The starting design is a nanobody (VHH) of 116 residues, modelled against a bacterial ABM domain-containing protein. All structures and changes in binding described here come from computation, not from experiment.

Target sequence: MMAVIFEVTLKSEGKEAYFDIATELKNLLVKQAGFISIERFVNVSDPDRYVSLSFWDNKESVLGWRDQFEHKRAQALGKAELFVDFRLRVANVIRDYGMSNMKASNEV

Starting nanobody: QLQLVESGGGLVQAGGSLRLSCTASGSTSGMGWFRQGPGKEREFVAYIITSDGSTYYADSVKGRFTISRDNAKNTLYLQMNSLKSEDTAVYYCAAIDLLGGFRRVWGKGTRVTVSS

Residues are numbered sequentially along each chain, not by an antibody scheme. The nanobody sits across a helix, a loop and a strand of the target. Its Tyr47 and Ile96 rest on target Val30 in the helix, while its Phe34, Phe44 and Tyr56 surround target Lys31. Phe34 also reaches the target's loop at Gln32 and Ala33.

The nanobody's CDR3 loop runs along the strand. Binder Phe102 lies against target Lys26, Val30, Phe35 and Ile38, binder Arg103 against target Ser37, and binder Arg104 against target Phe35. Arg104 also hydrogen-bonds to the target backbone where the helix ends.

## Mutant 1: R103Y

With R103Y, computed binding goes down sharply. Binder Arg103 lies against Ser37 of the target strand, whereas the tyrosine mutant cannot be placed reliably on the target. A rigid aromatic ring may be a poor substitute for a long, flexible, positively charged side chain. The starting sequence remains the working design.

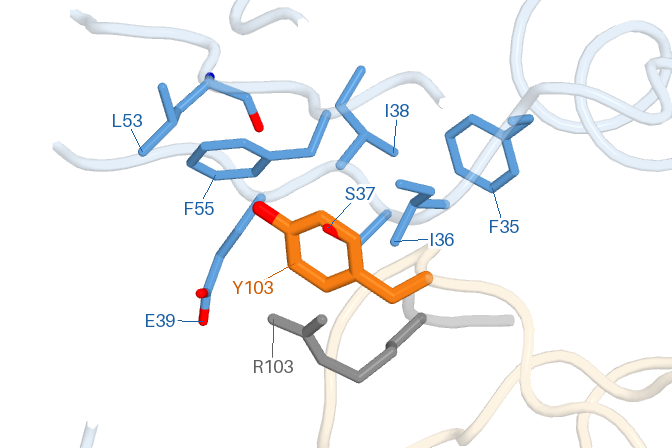
R103Y laid onto the earlier pose, with the old side chain gray, the new one orange, and target residues, including Ile36, Ser37 and Ile38, blue. Only one of the repeated predictions is pictured each time, with dashes for its possible hydrogen bonds; the discussion ignores those that don't recur across predictions.

## Mutant 2: R103H

R103H is predicted to be severely damaging. No dependable pose emerges to show how histidine would meet target Ser37. Its ring is smaller than tyrosine's, which suggests that bulk alone is not the trouble.

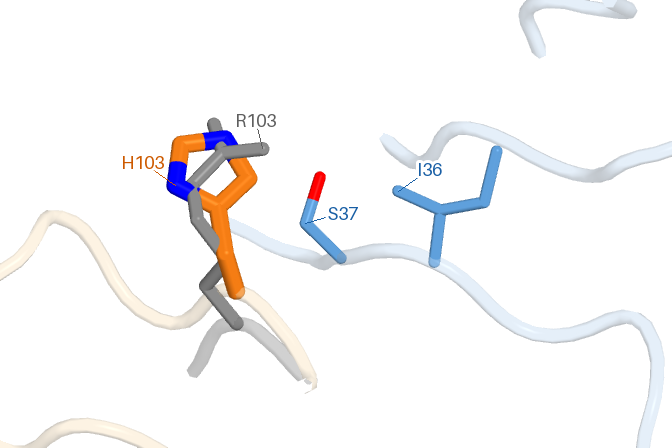
R103H on the earlier pose, beside target Ile36 and Ser37.

## Mutant 3: I96L

Predicted binding is weaker with I96L. Leucine still touches target Val30, as isoleucine does, but binder Phe102 loses its contacts with target Val30 and Phe35. The two side chains differ only in where they branch, so isoleucine's shape may help to seat the nearby ring.

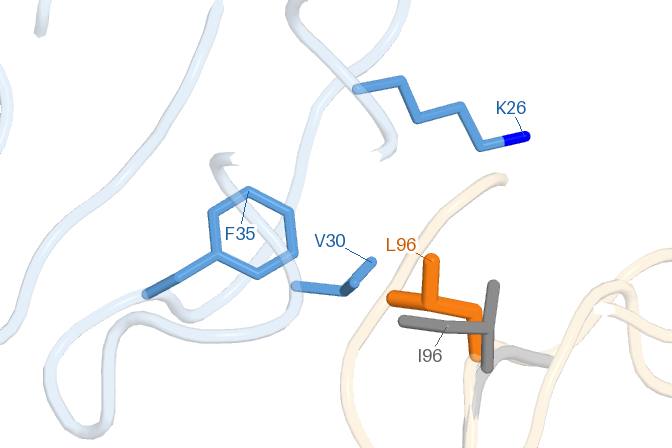
I96L with target Lys26, Val30 and Phe35.

## Mutant 4: R104M

R104M is predicted to destabilize the complex. The binder's arginine side chain donates hydrogen bonds to the backbone of target Leu29, Val30 and Gln32, which methionine cannot do. The nanobody takes a different pose in which Met104 only grazes target Arg73, suggesting that those bonds help set its position.

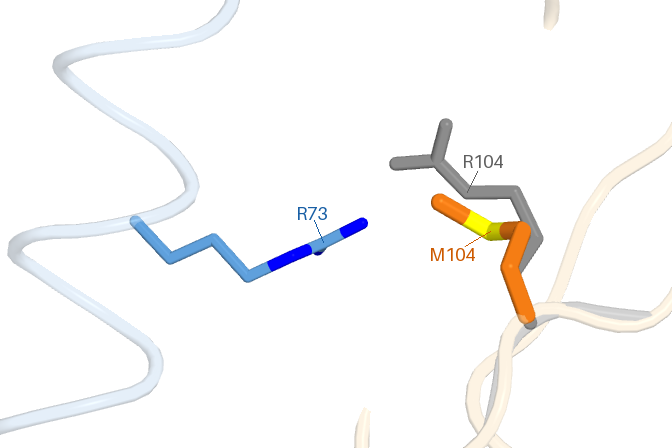
R104M near target Arg73, with the old binder laid onto the new pose.

## Mutant 5: R104A

R104A makes predicted binding far weaker. Alanine has neither the reach to cover target Phe35 as arginine does nor side-chain donors for the helix end. The mutant has no well-defined placement, which is consistent with losing an anchor.

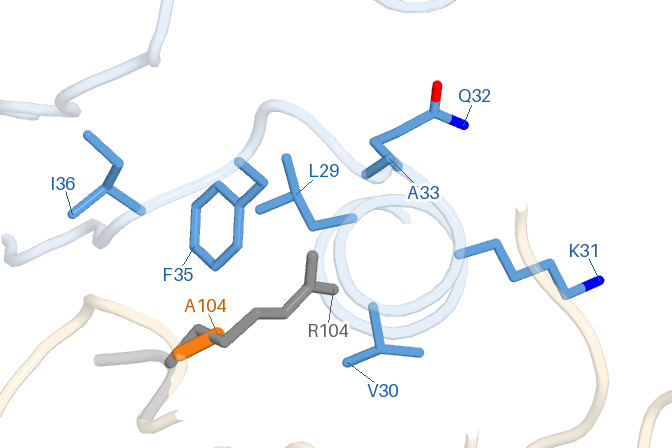
R104A on the earlier pose, with target Leu29, Val30, Gln32 and Phe35.

## Mutant 6: R104T

Computed binding goes down with R104T. Threonine can form hydrogen bonds, but is probably too short to reproduce arginine's bonds to the helix end. The nanobody settles differently, with Thr104 just brushing target Arg73.

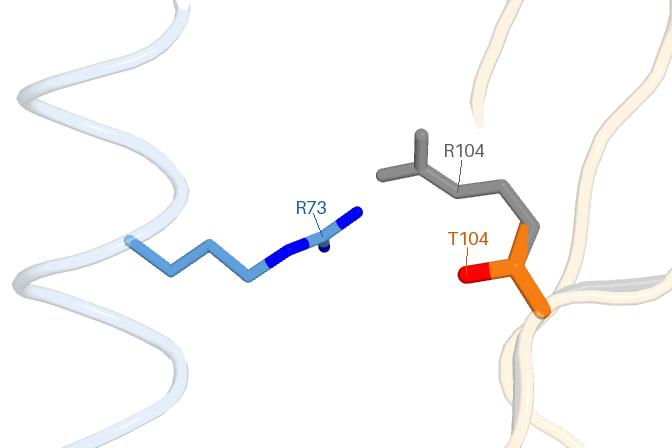
R104T and target Arg73, with the old binder superimposed on the new pose.

## Mutant 7: R103N

R103N is predicted to destabilize the complex greatly. The pose that holds binder Arg103 against target Ser37 gives way to no trustworthy arrangement. A short, neutral amide might seem a natural partner for serine, but polarity alone appears insufficient.

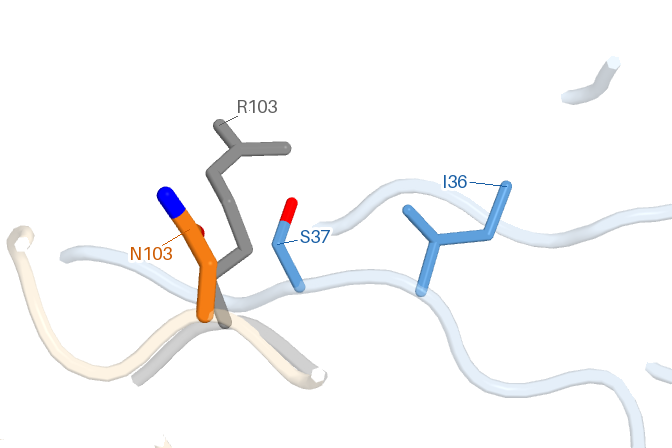
R103N on the earlier pose, next to target Ile36 and Ser37.

## Mutant 8: G101I

G101I is predicted to be damaging. Binder Gly101 only skims target Ile38 and Glu39, while isoleucine makes fuller contact with Glu39. The added contact may be a poor trade, since it puts a hydrophobic group against a carboxylate and restricts the backbone just before binder Phe102.

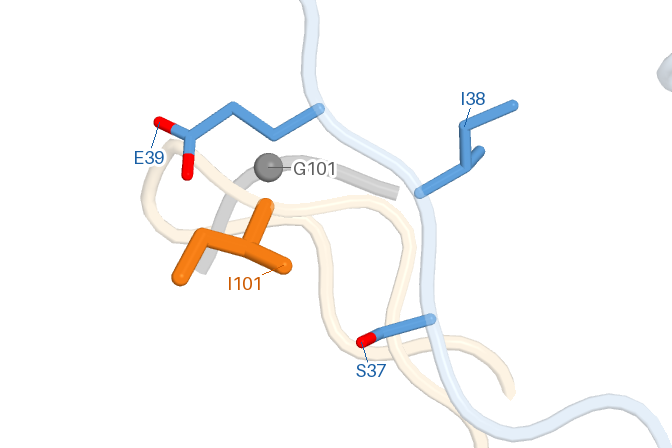
G101I with target Ser37, Ile38 and Glu39.

## Mutant 9: R103E

Predicted binding is much weaker with R103E. The substitution reverses the charge beside target Ser37 and leaves the pose unresolved. Repulsion from target Glu39, on the same strand, is conceivable. However, tyrosine, histidine and asparagine also fare badly, so losing arginine is the simpler explanation.

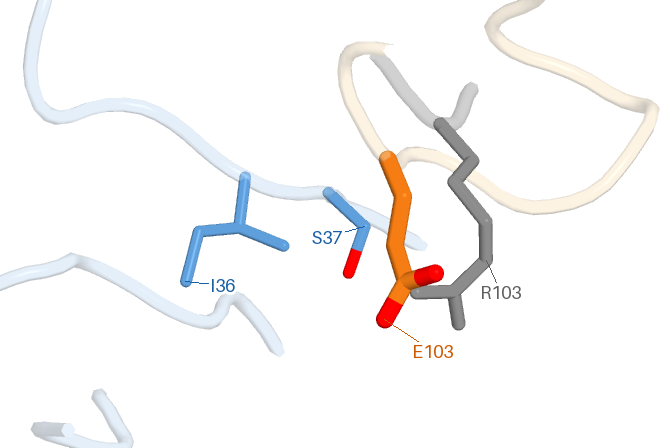
R103E on the earlier pose, alongside target Ile36 and Ser37.

## Mutant 10: R104Q

R104Q is predicted to be tolerated, with binding about unchanged. The pose is different, however: binder Gln104 hydrogen-bonds to target Arg73 instead of the helix end. The result therefore does not show that glutamine can do arginine's job at the original site. The working design keeps Arg104.

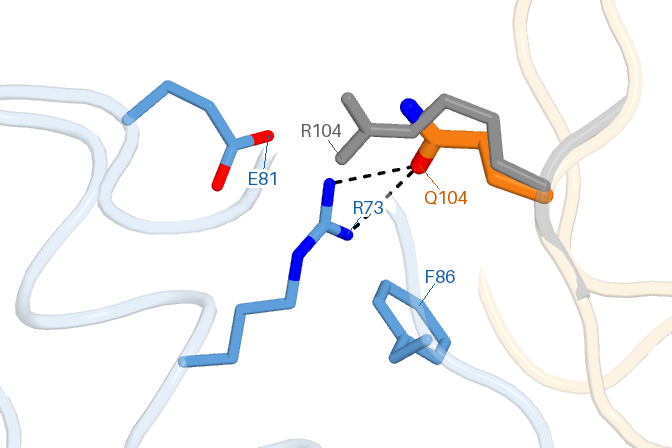
R104Q with target Arg73, Glu81 and Phe86, the old binder laid onto the new pose.

## Mutant 11: F102R

With F102R, computed binding drops steeply. Binder Phe102 occupies a largely hydrophobic patch between helix and strand, and its backbone hydrogen-bonds to that of target Ile38. The mutant finds no convincing pose, probably because a charged group suits target Val30, Phe35 and Ile38 poorly.

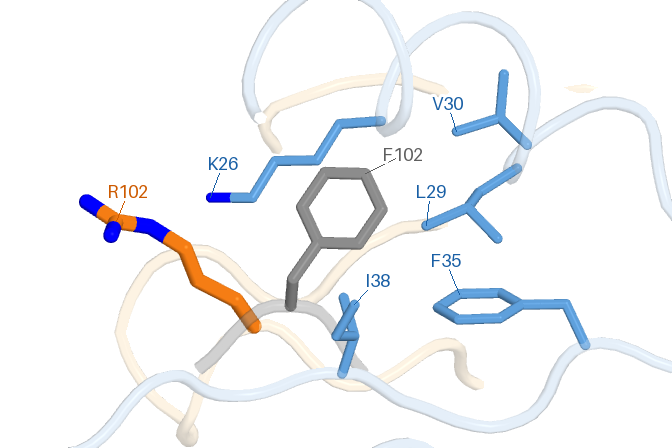
F102R on the earlier pose, among target Lys26, Leu29, Val30, Phe35 and Ile38.

## Mutant 12: L98E

L98E is predicted to be advantageous. Neither leucine nor glutamate at this binder position touches the target consistently, so the contacts do not explain the gain. An effect on loop conformation or overall charge is possible. L98E is carried into the working design.

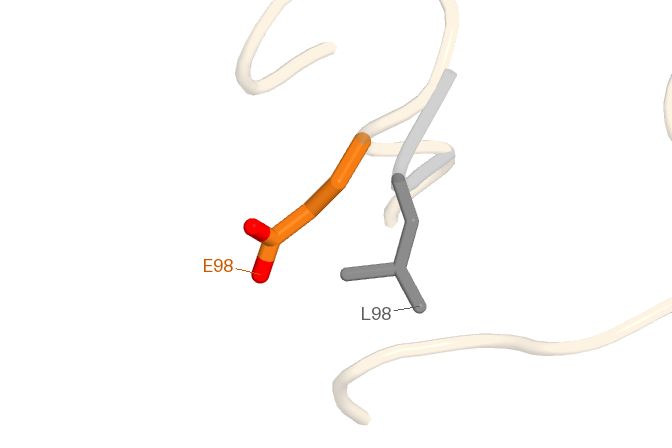
L98E, with no target residue close enough to be drawn.

## Mutant 13: F102R with Glu98

On the updated working design, F102R is again predicted to be severely damaging. The ring that covers target Val30, Phe35 and Ile38 is gone, and the nanobody's placement becomes uncertain. Binder Glu98 does not make up for the loss.

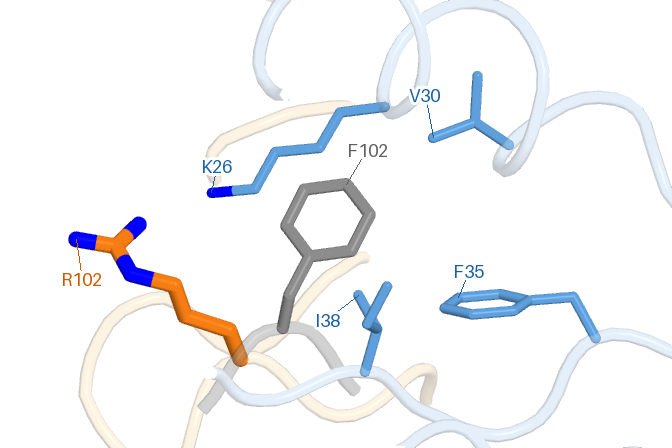
F102R on the earlier pose, with target Lys26, Val30, Phe35 and Ile38.

## Mutant 14: S29Y

S29Y is predicted to stabilize the complex. Binder Ser29 makes no lasting contact, whereas tyrosine lies against target Lys26 and Val30 and hydrogen-bonds to target Asn27. Binder Ile96 also gains a contact with target Phe35. Tyrosine seems to suit this partly polar helix face by offering both a broad ring and a hydroxyl. S29Y joins L98E in the working design.

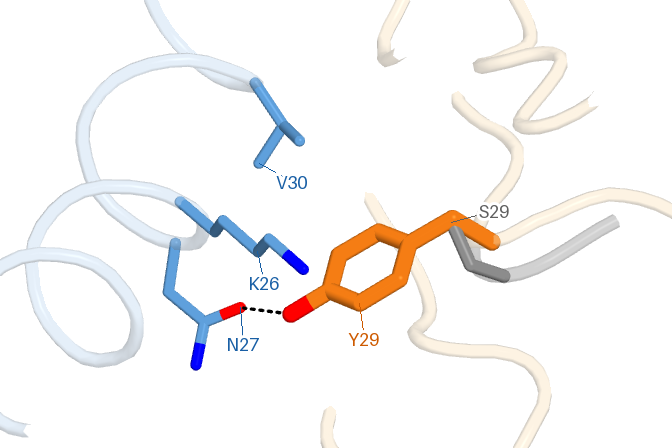
S29Y with target Lys26, Asn27 and Val30.

## Mutant 15: R104Y

Computed binding falls a long way with R104Y. In the working design, binder Arg104 hydrogen-bonds to the backbone of target Val30 and Gln32, rests on Phe35 and Ile36, and pairs backbone to backbone with Ile36. Tyrosine yields no reliable pose, suggesting that a ring and hydroxyl cannot replace arginine's flexible reach and spread of donors.

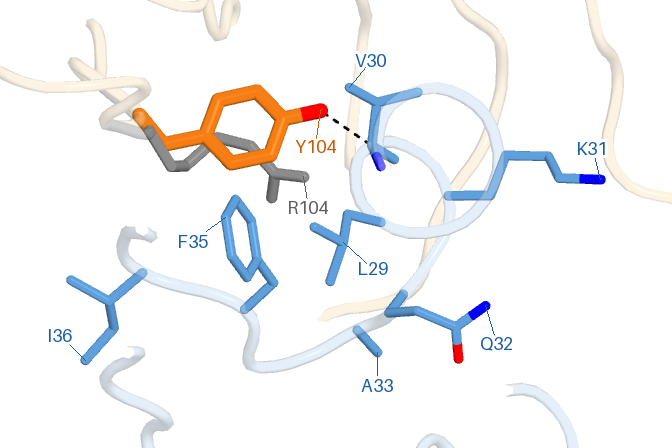
R104Y with target Val30, Gln32, Phe35 and Ile36.

## Mutant 16: G100I

G100I leaves predicted binding about the same. Glycine and isoleucine alike make only glancing contact with target Glu39, so the extra bulk appears to find little to grip or obstruct. The working design keeps Gly100.

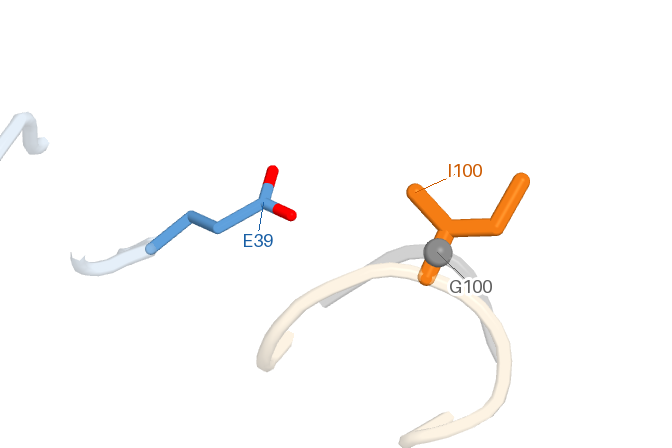
G100I beside target Glu39.

## Mutant 17: F102R with Tyr29 and Glu98

In this background, F102R makes predicted binding far weaker. The pose shifts, and binder Arg102 lies against target Ser37 and Glu39, forming a salt bridge with the latter. Binder Tyr29 leaves the helix for target Ser37 and the Ile38 backbone, while binder Tyr56 picks up target Asn27. These new contacts apparently cannot repay the loss of the hydrophobic fit, and Phe102 stays.

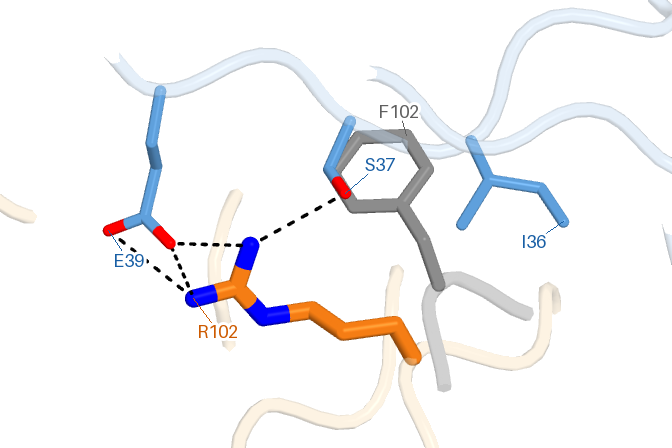
F102R with target Ile36, Ser37 and Glu39, the old binder laid onto the new pose.

## The best design and what the target favors

The best design is S29Y/L98E, with a confidently modelled interface and much stronger predicted binding than the start.

Its sequence: QLQLVESGGGLVQAGGSLRLSCTASGSTYGMGWFRQGPGKEREFVAYIITSDGSTYYADSVKGRFTISRDNAKNTLYLQMNSLKSEDTAVYYCAAIDELGGFRRVWGKGTRVTVSS

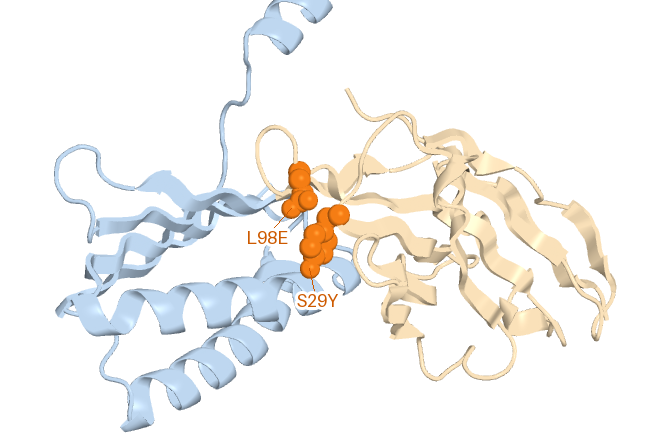
The whole final complex, with the target pale blue, the binder pale orange, and the S29Y/L98E side chains as orange spheres.

The predictions favor a binder that holds the target's helix and strand together through positions 102 to 104. They call for a hydrophobic ring, phenylalanine, at 102, and for arginine at 104 to hydrogen-bond to the helix end. Both positions also pair with the strand's backbone. Arginine is strongly preferred at 103, although its modest contact with target Ser37 does not explain why.

Around that core, the predictions favor tyrosine at binder position 29 to cover the helix, isoleucine over leucine at 96, and glutamate over leucine at 98, which has no steady contact. Binder Phe34, Phe44, Tyr47 and Tyr56 provide an aromatic surface around target Val30 and Lys31, though no mutant tests them.

Computed binding argues against arginine at binder position 102, even with a salt bridge, and against replacing Arg103. Isoleucine is predicted to be tolerated at 100 but damaging at 101. At 104, only glutamine among the replacements tried preserves predicted binding, and it does so in a different pose.